User: The RNA-binding protein KhpA ends in an aspartate, which lies in the site this antibody Fv is modelled against. How should I read variants of the design?

Target: MKSLVEHIAKALVDEPDEVLVTEQQEGDTLSITLYVHPSDVGKVIGKQGRTAKAMRSLVYAAAVPEHKRVRLDIVD

Starting design: VH: QVQLVQSGAEVKKPGSSVKVSCKASGYTFIDSSISWVRQAPGQGLEYLGYILLRSGRTNYNDKFKGRVTITADKSTSTAYMELSSLRSEDTAVYYCARRDRHDPEGAFDVWGQGTMVTVSS VL: DVVMTQSPLSLPVTLGQPASISCRSSQSLEYDFYPIQLYWFQQRPGQSPRRLIYKVSNRASGVPDRFSGSGSGTDFTLKISRVEAEDVGVYYCMQNLFARATFGQGTKLEIK

Here is the predicted structure of the unmutated complex.
């Protein structure tokens, strides 16, 4: 999941070298933290959160056999 | 053990420049940022700006834009803050603080010991 | 710039009694998927600031459980359930939206 989010984020941002993704298993939840340059936070969140929602949905679809929930946090 | 160790106190004349160093140890320097904050005697905390260590990109508080330059030397794990055209109002303790990108707890988790800069005629 | 306003600026408290510090931001700190970037710091006399609370309500490592944070939108609170002598110092709230940090004015906590 880490590489999926990283690949998507690097395609969206102006500072791809500042993209870092961490993931943690927290019970049945896969927690993804996406680090981006401060100027890129809006690009990965998107209008009304639509881009971040789409990214979370893709991670959930790829992780469904092993996880019930996906949490995505965007941090600069 | 994570540490930020700053250079020693400085006394400067108005119109000159000062360059304060901040040496990091105990973590992966390039996966972090270093922010600079100052505190005039008896006053609160004032943010100056930051540097992202991987890219070298900086951002400055507009109040100090044009007078502040933040740099880093990746080979020595050291960040620098240079303040030019010094005034007596720049007399303060200058702190560096980090954000480790591997730490989900966010910014300003480790602070340097502070560097007193005194600007006097 | 986001302006952070603390209240009170001076807080004399009786040892063992609770204390509460308010912090108000000039705009909402809430963004979907972006954890609220509100922090509390303690600065003991003669020391560097120390992070107490990150992202509104989470205690930093080594911070006693008598410290708690809460709030949302524009209104945030730091509480100390039972003040101890070692709690003397100045407390700062800070917002860090998009890494453009601004601090409150500070609240000086003293034992009366």
């Amino acid at each position: 999941m880490k590489s999926l989010v990283e690949h998507i984020a690097k395609a969206l941002v102006d500072e791809p070298d500042e993209v870092l993704v961490t993931e943690q298993q927290e019970g049945d939840t896969l927690s993804i933290t996406l680090y981006v340059h401060p100027s890129d936070v809006g690009k990965v969140i998107g209008k009304q959160g639509r881009t971040a929602k789409a990214m979370r949905s893709l991670v959930y679809a790829a992780a469904v056999p092993e996880h019930k929930r996906v949490r995505l946090d965007i941090v600069d | 053990q994570v540490q930020l160790v700053q250079s020693g106190a400085e006394v400067k004349k108005p119109g000159s420049s000062v360059k304060v160093s901040c040496k990091a140890s105990g973590y992966t320097f390039i996966d972090s940022s270093i922010s600079w904050v100052r505190q005039a005697p008896g006053q609160g905390l004032e943010y100056l700006g930051y540097i992202l260590l991987r890219s070298g990109r900086t951002n400055y508080n507009d109040k100090f834009k044009g007078r502040v330059t933040i740099t880093a030397d990746k080979s020595t794990s050291t960040a620098y803050m240079e303040l030019s055209s010094l005034r007596s109002e720049d007399t303060a303790v200058y702190y560096c603080a980090r954000r480790d990108r591997h730490d989900p707890e966010g910014a300003f988790d480790v602070w340097g010991q502070g560097t007193m800069v005194t600007v006097s005629s | 710039d986001v302006v952070m306003t603390q209240s009170p600026l001076s807080l004399p408290v009786t040892l063992g009694q609770p204390a509460s510090i308010s912090c108000r931001s000039s705009q909402s700190l809430e963004y979907d998927f972006y954890p609220i970037q509100l922090y509390w710091f303690q600065q003991r006399p003669g020391q560097s600031p120390r992070r107490l609370i990150y992202k509104v309500s989470n205690r930093a490592s080594g911070v006693p459980d008598r410290f708690s944070g809460s709030g949302s939108g524009t209104d945030f609170t730091l509480k100390i359930s039972r003040v101890e002598a070692e709690d003397v110092g100045v407390y700062y709230c800070m917002q860090n939206l998009f890494a453009r940090a601004t601090f409150g004015q500070g609240t000086k906590l003293e034992i009366k």

Expert: All structures and outcomes are computed, not measured: each change in binding reflects how a structure prediction model rates that variant's interface. Binder residues carry HC or LC, for heavy or light chain, and the rest are KhpA's. Numbering is sequential along each chain.

User: What does R to K at position 99 of HC do?

Expert: This CDR-H3 arginine rests against the terminal D76 and hydrogen-bonds to its backbone. The replacement is predicted to be helpful, and the variant becomes the current lead. Lysine keeps the bond and the positive charge with less packing, so the contacts leave the gain unexplained.

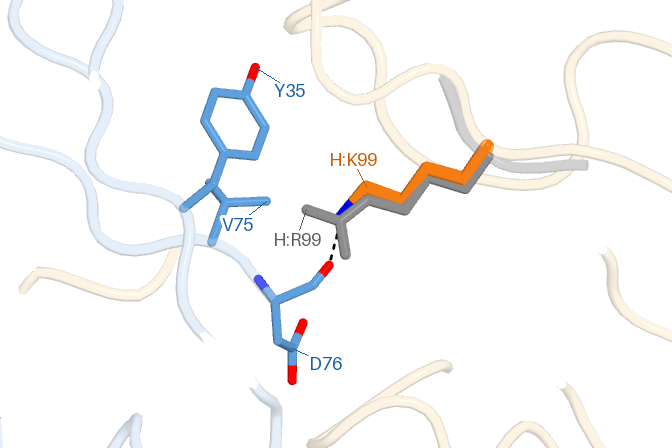
HC R99 (gray) and its lysine replacement (orange), with target Y35, V75 and D76 (blue). Here and below, any dashes link polar atoms that lie close in one sampled model; the text goes by what most predictions agree on, which may be fewer bonds.

User: And D to S at position 32 of LC?

Expert: This CDR-L1 aspartate only grazes I45. Serine is predicted to be neutral and is not adopted. It grazes I45 too, suggesting that neither side chain contributes much.

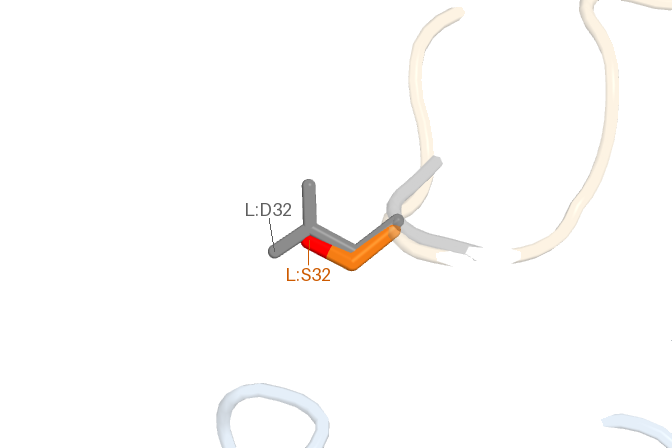
D to S at position 32 of LC.

User: What about S to R at position 55 of HC, with F to D at position 98 of LC?

Expert: HC S55, in CDR-H2, hydrogen-bonds to E18. LC F98, in CDR-L3, leans on V41 and bonds to D76 through its backbone. The variant is far less likely to bind, by the model, and cannot be placed reliably. Crowding at E18 or repulsion near D76 could be responsible.

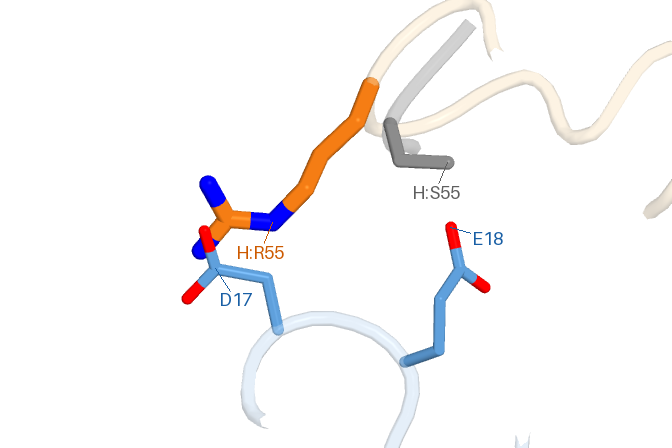
S to R at position 55 of HC, overlaid on the earlier pose, with D17 and E18.

User: Y to K at position 50 of HC?

Expert: This CDR-H2 tyrosine lightly brushes H37 and P38. Lysine is predicted to be severely damaging. No dependable pose emerges; perhaps the ring supports the surrounding binder loops.

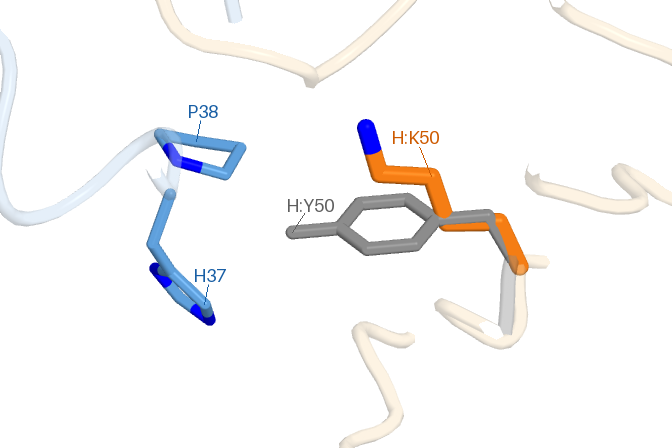
Y to K at position 50 of HC, overlaid on the earlier pose, with H37 and P38.

User: In LC, how about Y to F at position 34 with F to S at position 98?

Expert: LC Y34, in CDR-L1, contacts V41, I45 and D76, hydrogen-bonding to the last, while LC F98 meets V41 and D76. The pair is predicted to be very harmful, leaving the pose uncertain. A hydroxyl and a ring vanish together, so either loss could matter.

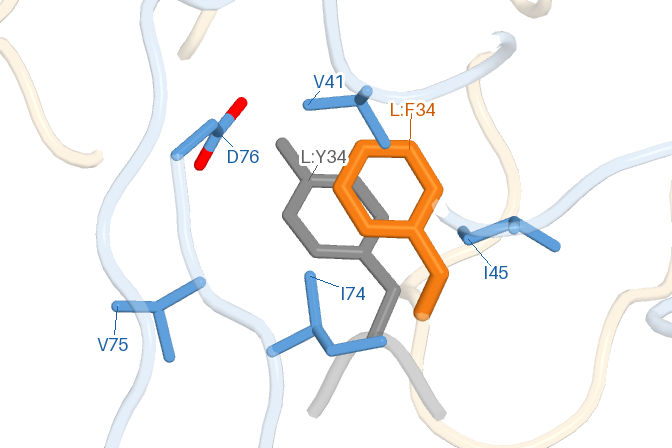
Y to F at position 34 of LC, with V41, I45 and D76.

User: And F to N at position 98 of LC, alone?

Expert: The phenylalanine ring covers V41, on a helix. This variant is less likely to bind, by the model. Asparagine keeps the backbone bond to D76 but loses V41, as does LC Y34, and packing on H37 and I74 slips elsewhere. A hydrophobic side chain probably helps seat the interface here.

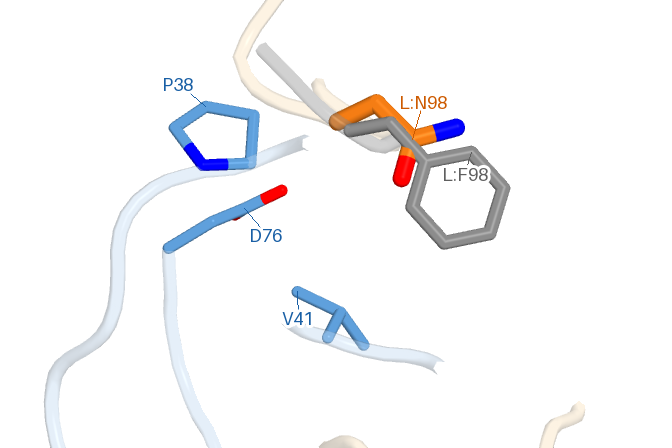
F to N at position 98 of LC, with P38, V41 and D76.

User: What about R to E at position 101 of HC?

Expert: This CDR-H3 arginine forms a salt bridge with E18 and hydrogen-bonds to its backbone. Glutamate is predicted to be strongly deleterious. The model finds no convincing pose, plausibly because two acids would now face each other.

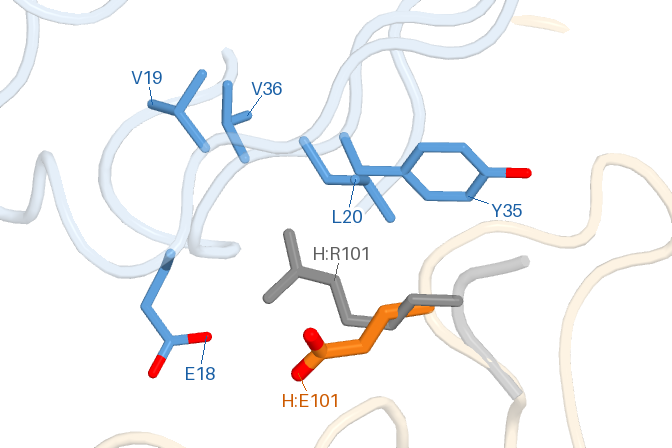
R to E at position 101 of HC, overlaid on the earlier pose, with E18, L20 and Y35.

User: F to L at position 33 of LC?

Expert: This CDR-L1 ring nestles among A52, K53, R56, L72 and I74, and its backbone pairs with that of I74. Leucine is predicted to be harmful. It keeps most contacts but loses K53, although LC Y31 gains I45. The larger, flat ring likely fills this space between helix and strand better.

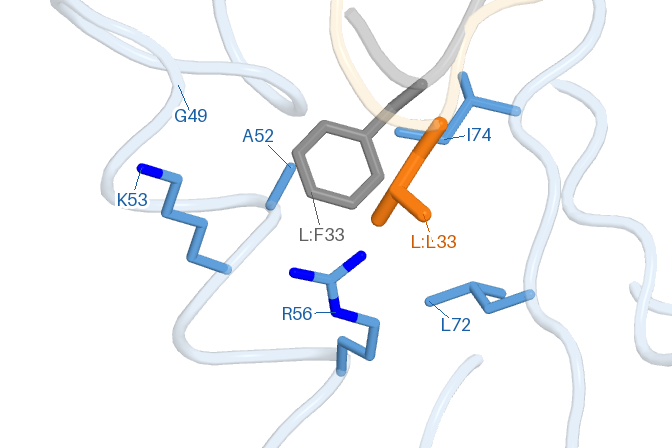
F to L at position 33 of LC, with A52, K53, R56, L72 and I74.

User: How about P to Y at position 104 of HC, with P to H at position 35 of LC?

Expert: HC P104, in CDR-H3, skims Y35, and LC P35, in CDR-L1, sits against D73. By the model, the variant is less likely to bind. The tyrosine still only skims Y35, while the histidine adds a hydrogen bond to D73. Losing either proline may cost useful loop rigidity.

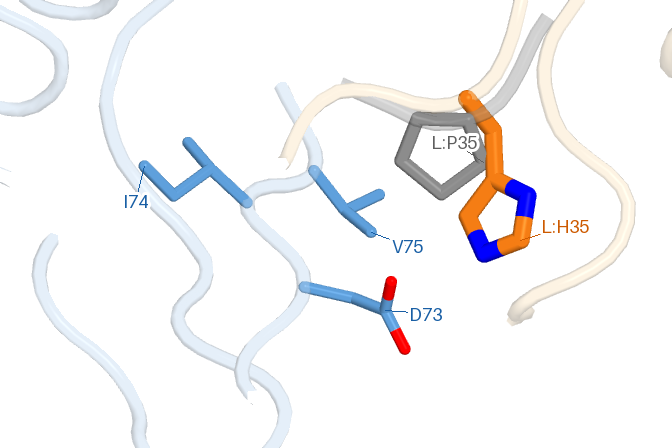
P to H at position 35 of LC, with D73, I74 and V75.

User: D to N at position 103 of HC?

Expert: This CDR-H3 aspartate scarcely reaches Y35. The replacement is predicted to be beneficial and joins HC K99 in the current lead. Asparagine makes no new contact, but shedding a negative charge may suit a site bearing E18 and D76.

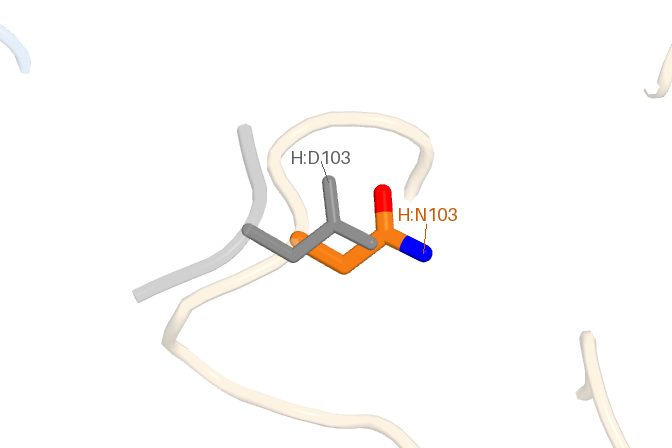
D to N at position 103 of HC.

User: And R to S at position 101 of HC?

Expert: In the current lead, the arginine holds E18, lies against L20 and Y35, and bonds to Y35 through its backbone. Serine is predicted to be damaging. It makes no lasting contact, HC S55 loosens on E18, and HC K99 loses the salt bridge it now forms with D76. Small packing gains elsewhere apparently cannot compensate.

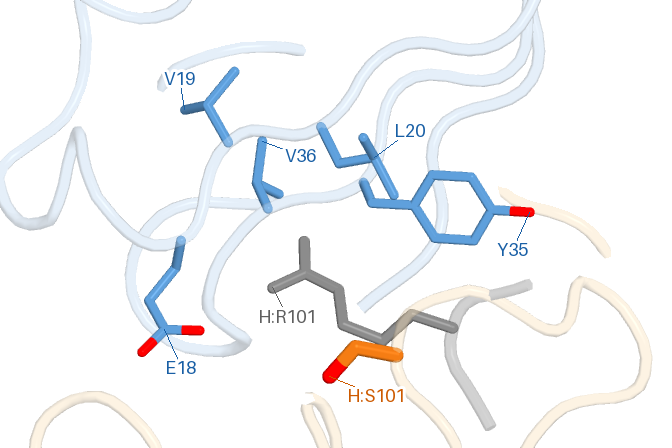
R to S at position 101 of HC, with E18, L20 and Y35.

User: What about N to D at position 103 of HC, with A to G at position 99 of LC?

Expert: HC N103 brushes Y35, and LC A99, in CDR-L3, rests on P38. Together the replacements are predicted to be deleterious. The aspartate has no stable contact, and glycine only grazes P38 and D76. Undoing the earlier gain could explain this, so the lost methyl group's share is unclear.

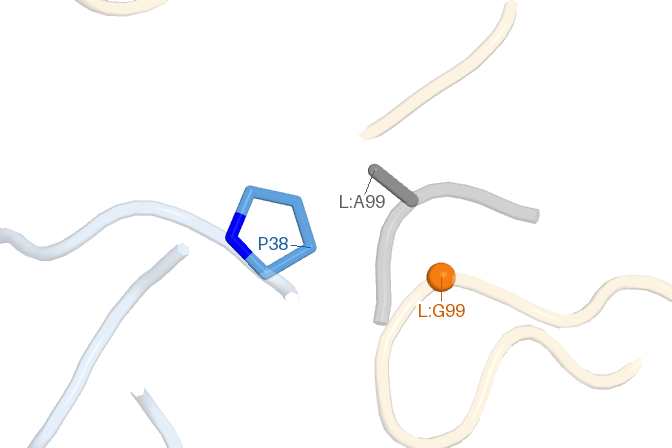
A to G at position 99 of LC, with P38.

User: H to T at position 102 of HC?

Expert: This CDR-H3 histidine makes glancing contact with L20. Threonine is predicted to be harmless but no improvement, so the current lead stands. It skims T22 and Y35. Other binder residues gain contacts with L20, Y35 and V36 while HC L52 loses H37, perhaps an even trade.

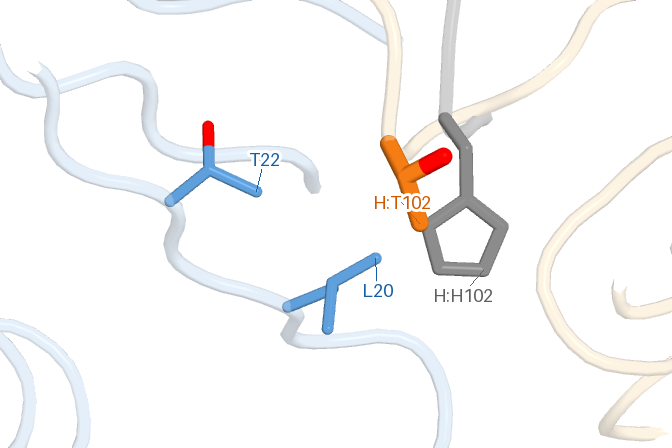
H to T at position 102 of HC, with L20 and T22.

User: R to G at position 101 of HC?

Expert: The arginine spans E18, L20 and Y35. With glycine, the design is less likely to bind, by the model. Only a faint touch on Y35 remains, and the HC K99 salt bridge again disappears. As with serine and glutamate, the likely problem is losing a long, positive side chain.

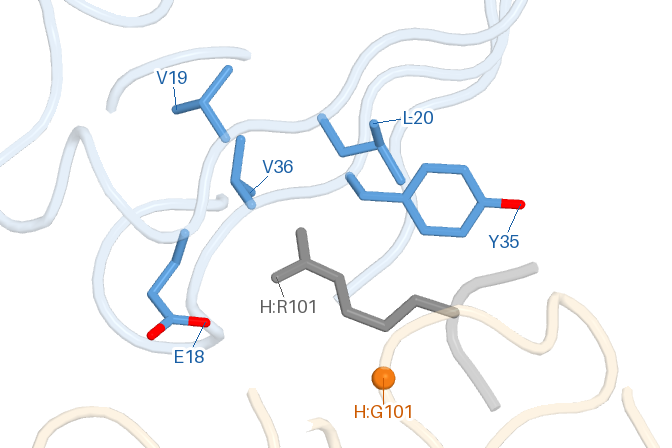
R to G at position 101 of HC, with E18, L20 and Y35.

User: How about L to D at position 52 of HC?

Expert: This CDR-H2 leucine lies against E18 and H37. Aspartate is predicted to be harmful. It puts a negative charge beside E18, and repulsion probably explains why HC S55, HC K99 and HC R101 each lose a polar contact.

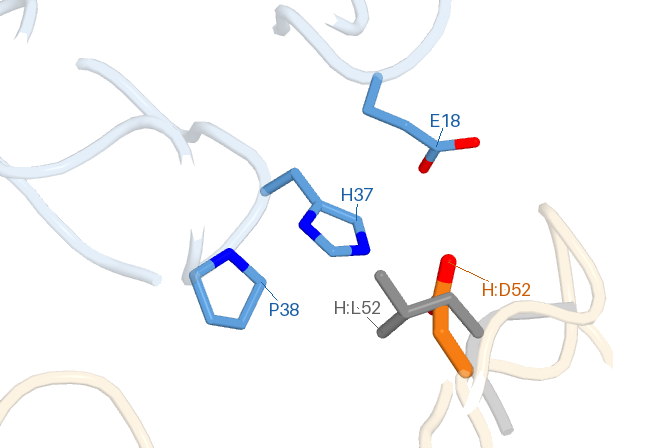
L to D at position 52 of HC, with E18, H37 and P38.

User: K to V at position 99 of HC?

Expert: The lysine grips D76 through a salt bridge and a hydrogen bond. Valine makes the design much less likely to bind, by the model. It has no persistent target contact, presumably lacking the reach and charge that lysine and arginine share.

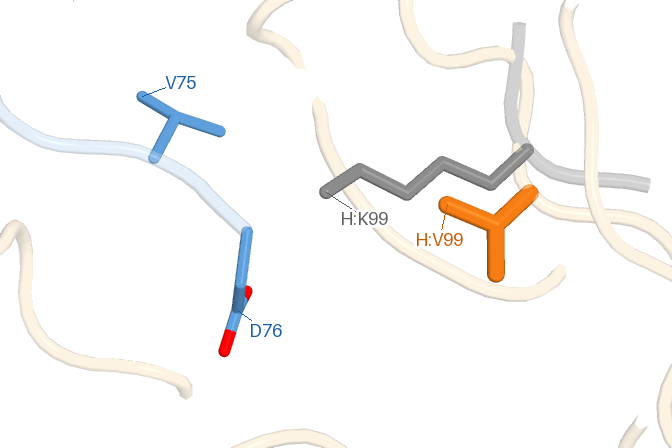
K to V at position 99 of HC, with V75 and D76.

User: In HC, what about R to S at position 57 with H to T at position 102?

Expert: HC R57, in CDR-H2, forms a salt bridge with E15 and leans on H37, while HC H102 grazes L20. The pair is predicted to be advantageous, and both enter the current lead. Serine gives up E15 and hydrogen-bonds to H37, threonine brushes Y35, and HC R101 gains a bond to the V36 backbone. Since threonine alone makes little difference, serine probably drives the gain, though it may need its partner.

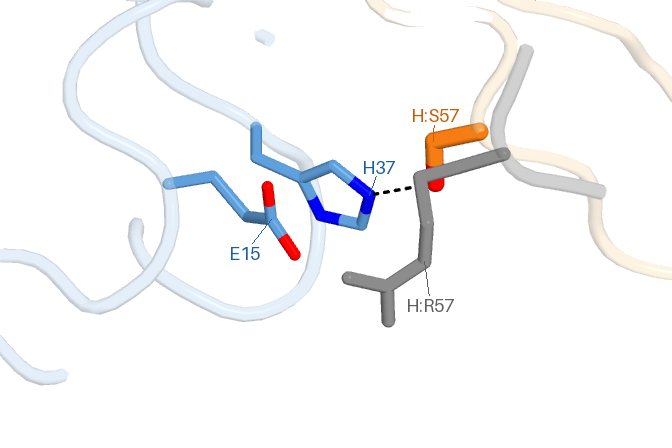
R to S at position 57 of HC, with E15 and H37.

User: Which design ranks best overall?

Expert: That variant does, and by the model it is far more likely to bind than the start. It carries HC S57, HC K99, HC T102 and HC N103, with LC unchanged, and its interface is confidently predicted.

Final design: VH: QVQLVQSGAEVKKPGSSVKVSCKASGYTFIDSSISWVRQAPGQGLEYLGYILLRSGSTNYNDKFKGRVTITADKSTSTAYMELSSLRSEDTAVYYCARKDRTNPEGAFDVWGQGTMVTVSS VL: DVVMTQSPLSLPVTLGQPASISCRSSQSLEYDFYPIQLYWFQQRPGQSPRRLIYKVSNRASGVPDRFSGSGSGTDFTLKISRVEAEDVGVYYCMQNLFARATFGQGTKLEIK

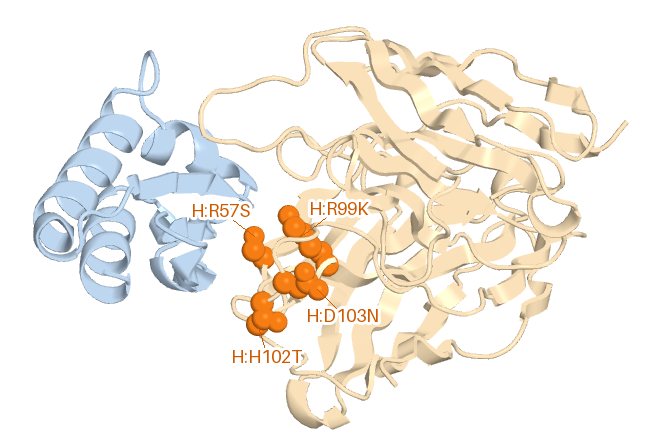
The final complex, with KhpA pale blue, the binder pale orange and side chains that differ from the start as orange spheres.

User: So what does KhpA want from a binder?

Expert: The predictions favor long, positive side chains at two acidic anchors: arginine at HC 101 for E18, and lysine at HC 99 for D76. They favor aromatic rings on the hydrophobic patches, with LC F33 between helix and strand, and LC F98 beside LC Y34 on V41. Around E18 and H37, they support HC Y50, HC L52 and small hydrogen-bonding residues at HC 55 and HC 57, though those serines, like LC Y34, vary only alongside other replacements. Asparagine is preferred to aspartate at HC 103, while LC 32 and HC 102 show some latitude. They argue against placing acids near E18, shortening the positive anchors to small neutral residues, or giving up the aromatic rings.